The starting design was a 70-residue minibinder with three helices, modelled against the effector binding domain of a bacterial transcription activator from Microbacteriaceae.

Target sequence: MRQISYRRVEPVTVYAARIDAPGPGPDNVGPAIATVMPAFNEALIDAGRPLLEPGIFWYEPHDDSPELTVHVSFRAEDPPVPGDGYEVVTLPAVDTMAVLVHAGDMTGIGDSWGRLMEGVAADGYRIVGPCREVYLEAGDPEPGPDWVTELQAPVERG

Starting design: MTEVEELKELFREIFRILREEAEKDKDSAERYLNTVLERLKEEAGEDMSEEARKLFKNGAFSLRAMFYLR

Binder helix 1 lay along the target helix bearing P38, E42 and D46, while helix 2 met the target loop around P141. Helix 3 and the binder's tail reached across the target's strand residues F57, F74 and Y135 toward M106. All structures and binding effects described here were computed, not measured. Each variant was compared with the reference, the best design up to that point.

R19Q replaced a helix 1 arginine that touched target A39 and formed a salt bridge with target E42. The variant was predicted to bind more weakly and could not be placed with confidence. Glutamine is shorter and uncharged, so losing the ion pair was a plausible cause.

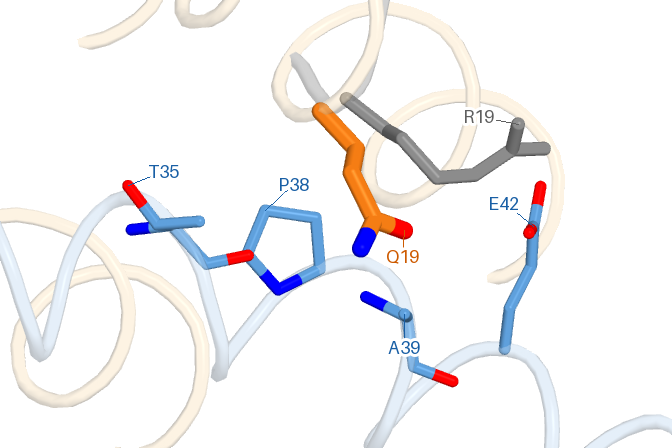
R19Q laid onto the reference pose near target P38, A39 and E42, with the old side chain gray, the new one orange and target residues blue. These views use one predicted model apiece and draw its polar contacts as dashes; the discussion ignores those that don't recur across predictions.

L18Q changed the neighboring leucine, which rested against target P38. The calculation disfavored it and gave no reliable pose. A polar amide probably suited the proline's nonpolar ring less well than leucine did.

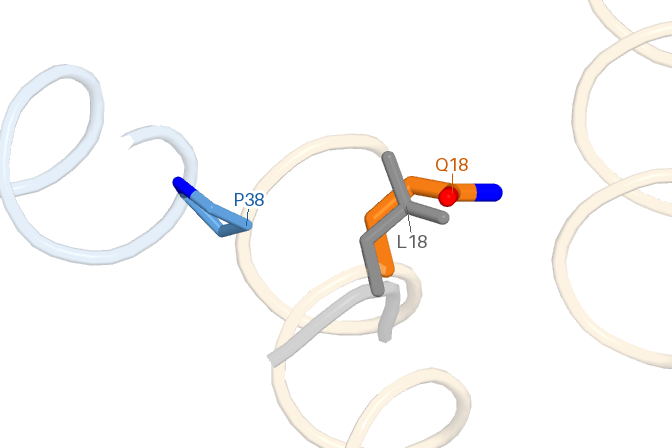
L18Q beside target P38.

L18E put a negative charge at that same contact with target P38. Predicted binding was again weaker, with the placement uncertain. Both results suggested that position 18 preferred a hydrophobic side chain, whether for the contact or for the binder's own fold.

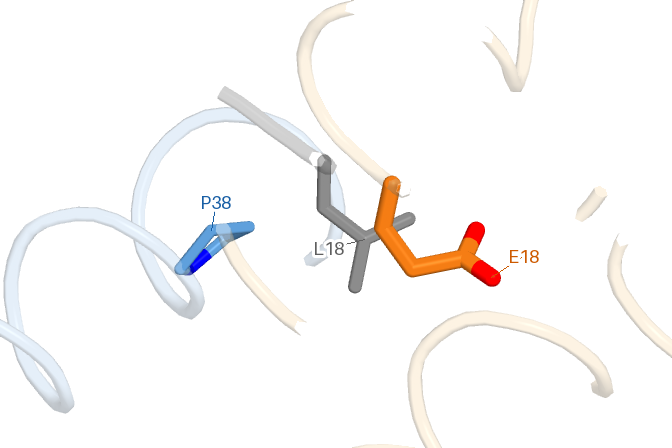
L18E beside target P38.

L37Y and L55R together replaced leucines touching target P141 from helix 2 and target L51 from helix 3, respectively. The pair was disfavored by the calculation, and no dependable pose emerged. Added bulk or added charge could have disturbed these nonpolar contacts.

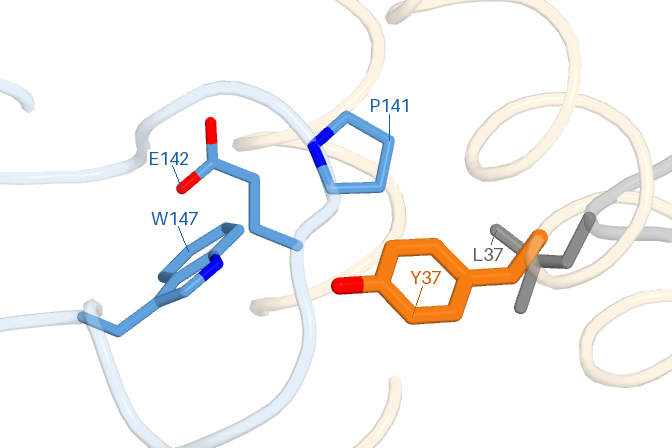
L37Y near target P141, E142 and W147.

R19E reversed the charge paired with target E42, while R64S shortened a helix 3 side chain lying against target P143 and W147. This variant was expected to bind more weakly, and its position was unresolved. Repulsion from target E42 and lost packing were both possible reasons.

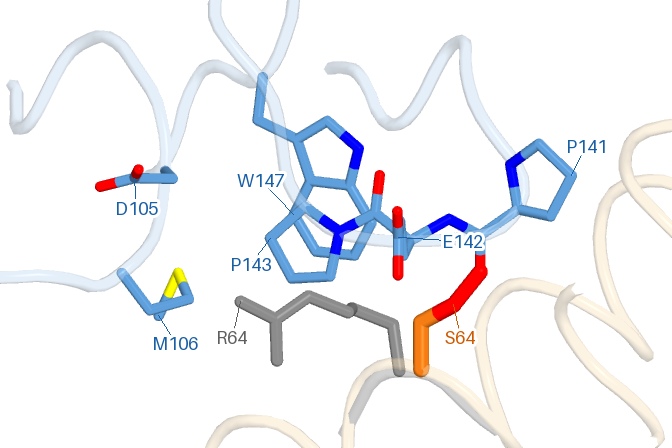
R64S near target P141, P143 and W147.

F61H altered a helix 3 phenylalanine nestled among target G55, F57, F74, Y135 and A138. Weaker binding was predicted, without a trustworthy pose. The smaller, more polar histidine ring was probably a poor match for this largely aromatic pocket.

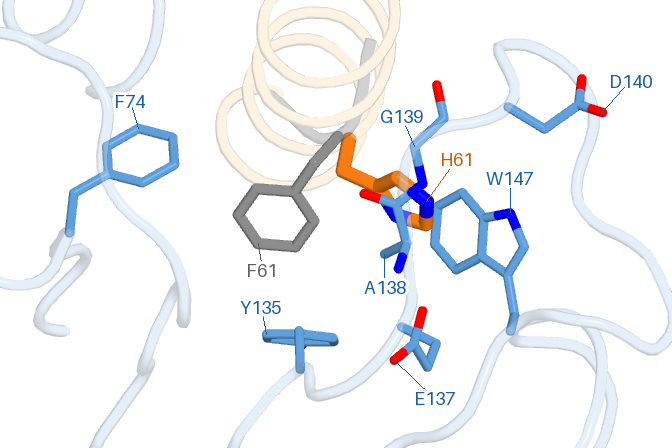
F61H laid onto the reference pose near target F74, Y135 and A138.

R16E replaced a helix 1 residue with a backbone hydrogen bond to target E42, and K41L replaced a helix 2 lysine touching target E142. The calculation disfavored the combination and could not settle its placement. Both swaps removed positive charge near target glutamates, which may have been the cost.

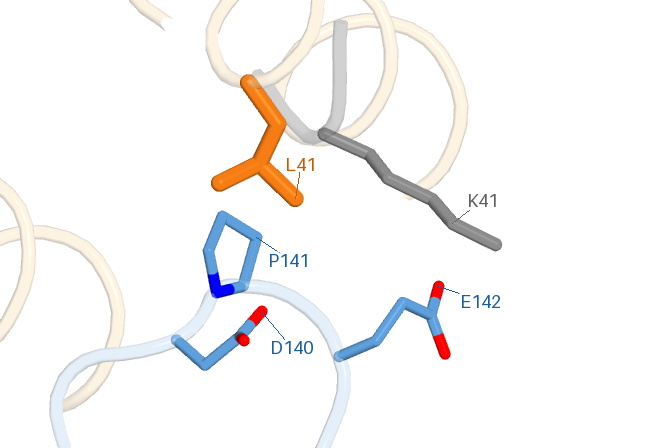
K41L laid onto the reference pose near target D140, P141 and E142.

K57R and A65S changed two helix 3 residues, the lysine salt-bridged to target E53 and the alanine touching target F57. Predicted binding was about unchanged, although the pose was uncertain. Keeping the charge at 57 and the small size at 65 may have made the swaps tolerable. The starting design remained the reference.

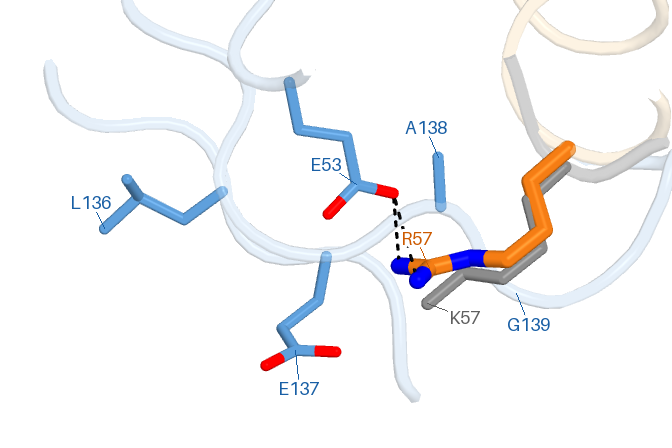
K57R near target E53, A138 and G139.

R19Y removed the salt bridge to target E42, and Y68T replaced a tail tyrosine contacting target M106 and I109. The variant was predicted to bind more weakly and had no well-defined pose. Losing either the charge or the large ring could have accounted for this.

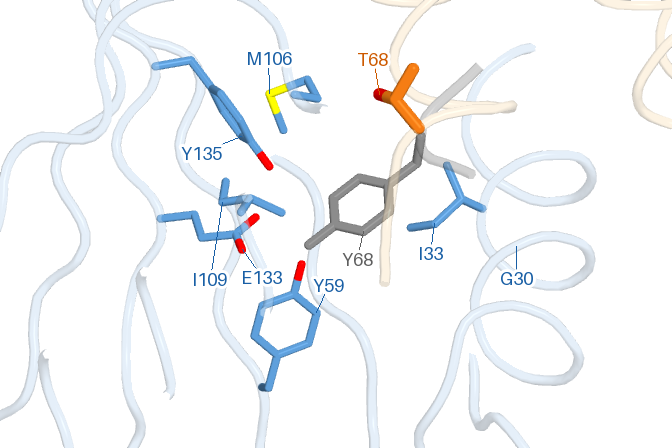
Y68T near target Y59, M106, I109 and E133.

N58M replaced a helix 3 asparagine that hydrogen-bonded to the backbone of target L51 and touched target L51 and F74. It was predicted to bind much more tightly and became the reference. Methionine gave up the hydrogen bond, kept both packing partners and also reached target E53. In this background, added nonpolar contact may have outweighed the lost bond.

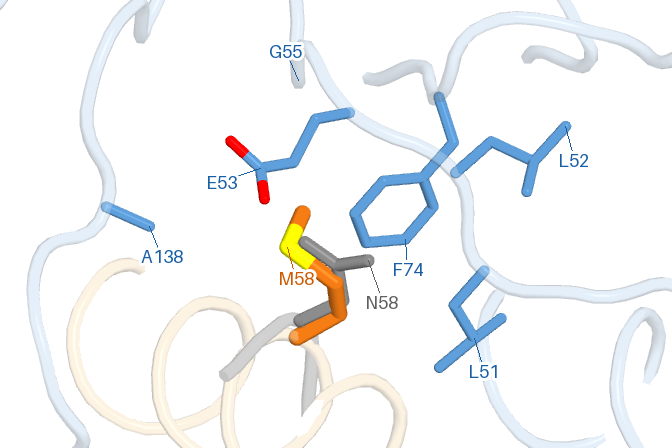
N58M near target L51, E53 and F74.

R64M, made on this new reference, exchanged the arginine lying against target P143 and W147. The calculation disfavored it. Methionine retained both contacts and added target P141, while binder Y68 reached target P143 and binder L69 reached target M106. These gains did not explain the result, though arginine's charge may have been useful beside this acidic loop.

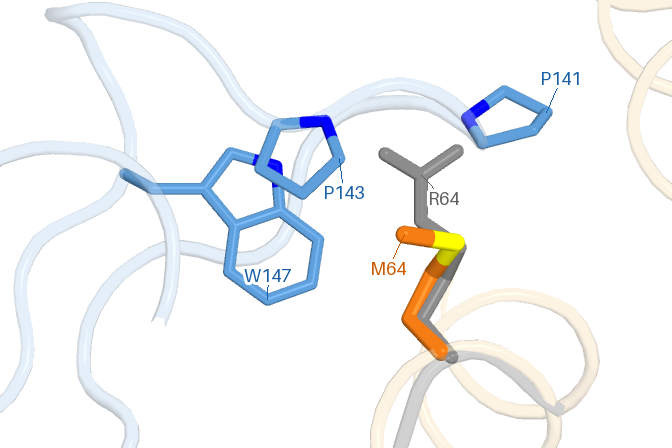
R64M near target P141, P143 and W147.

L18K changed a leucine that now only grazed target P38, and S62P replaced a helix 3 serine that touched target M37 and hydrogen-bonded to target N41. Far weaker binding was predicted, with no credible placement. Proline lacks the hydroxyl and tends to break helices, but the lysine could also have contributed, as other polar residues at 18 had fared poorly.

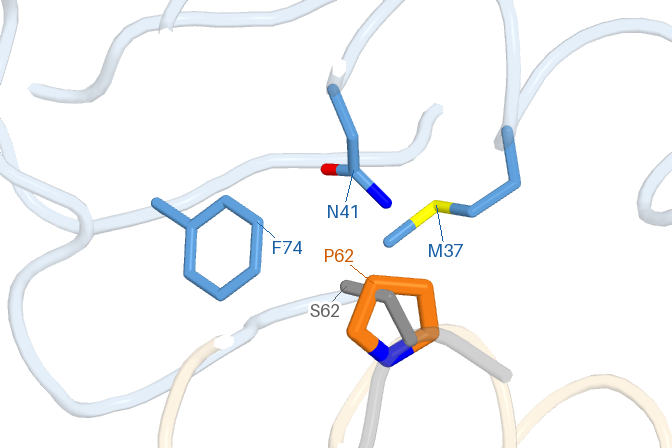
S62P near target M37, N41 and F74.

M66E replaced a helix 3 methionine seated against target A34, M37 and P38. It was strongly disfavored by the calculation, and its pose was undetermined. Burying a carboxylate against this nonpolar helix face would likely be costly.

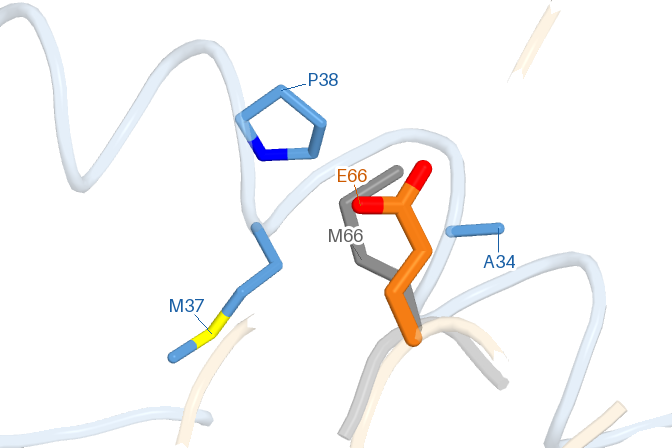
M66E near target A34, M37 and P38.

A65M enlarged the alanine that touched target F57. The variant was predicted to bind more tightly and became the reference, now carrying M58 and M65. The methionine kept target F57 and extended to target M106 and Y135, although binder K57 lost a contact with target G139. The longer side chain probably filled hydrophobic space that alanine had left empty.

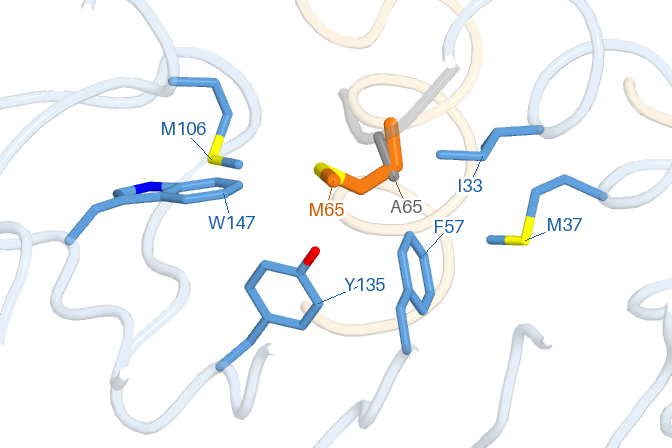
A65M near target F57, M106 and Y135.

Y68R replaced the tail tyrosine, which by then touched target V29, G30, I33 and M106 and hydrogen-bonded to target E133. Predicted binding weakened. Arginine formed a salt bridge with target E133 and hydrogen bonds to target Y59 and Y135, but lost target V29 and G30. The new polar bonds apparently did not repay the loss of the ring's packing and the burial of a charge.

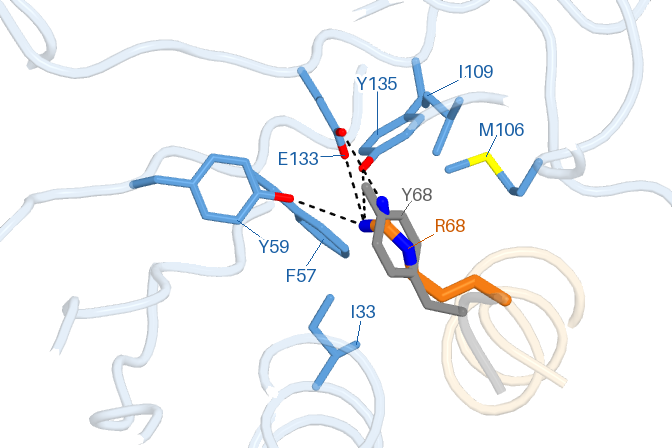
Y68R near target I33, Y59, E133 and Y135.

M58N reverted the methionine touching target L51, E53 and F74, while L69G removed a tail side chain contacting target P26, M106 and T107. The calculation strongly favored the pair, and this variant became the reference. N58 regained its hydrogen bond to the target L51 backbone, and G69 only brushed the leucine's former partners. Binder Y68 gained target P26 and I109, and binder A44 met target P141, whereas binder L40 lost target P141 and binder K57 lost its packing against target E53. Glycine may have freed the tail to seat Y68 better, but neither swap was tested alone in this background. Since the opposite swap at 58 had been favored earlier, the preference there may have depended on the surrounding sequence.

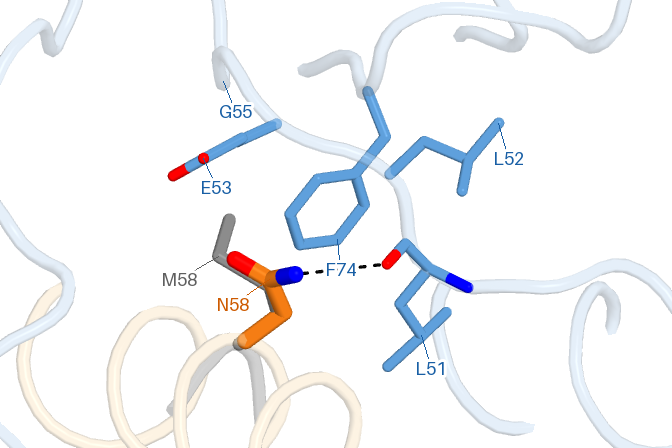
M58N near target L51, E53 and F74.

R16K exchanged an arginine that by then had only marginal contact with target E42. The calculation showed no clear preference, and the reference was retained. Lysine made similarly faint contact, and binder L40 regained target P141. The preserved charge and peripheral position probably explained the tolerance.

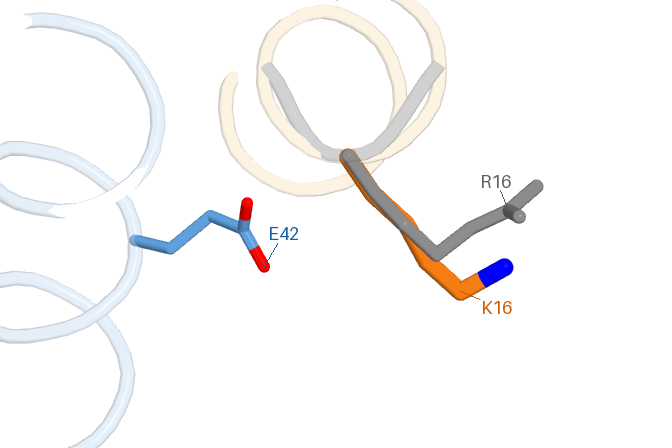
R16K beside target E42.

The best design was thus the one produced by M58N and L69G, which differed from the start only by A65M and L69G. It was predicted to bind far more tightly than the start, with a confidently modelled interface.

Final design: MTEVEELKELFREIFRILREEAEKDKDSAERYLNTVLERLKEEAGEDMSEEARKLFKNGAFSLRMMFYGR

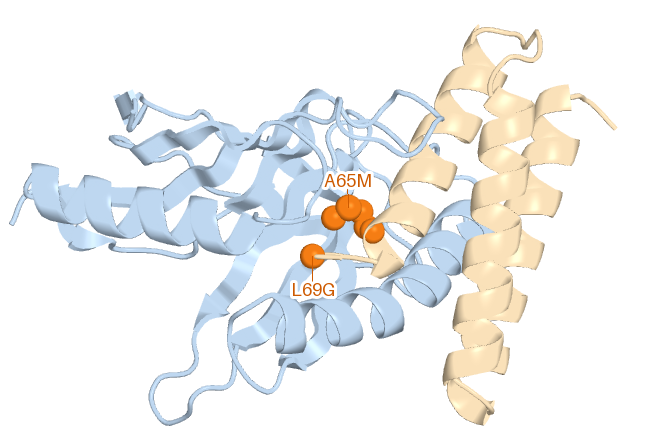
The final complex, with the target pale blue, the binder pale orange and side chains that differ from the start shown as orange spheres.

Overall, the predictions favored a hydrophobic core on binder helix 3: phenylalanine at 61 in the target's aromatic pocket, methionine at 65 against target F57, M106, Y135 and W147, and methionine at 66 against target A34, M37 and P38. In the tail, they favored tyrosine at 68, which combined broad packing with hydrogen bonds to target Y59 and E133, followed by glycine at 69, at least alongside N58 and M65. Position 58 accepted asparagine or methionine, depending on context.

Around this core, the calculation preferred arginine at binder positions 19 and 64 and leucine at 18. Binder R12, K57 and S62 also made polar contacts with target D46, E53 and N41, respectively, though their individual worth was not established. The predictions argued against polar or charged residues at 18, 61 and 66, against removing positive charge beside the target's acidic residues, and against trading the ring at 68 for extra polar bonds. Proline within helix 3 was also suspect, though it was never tested alone.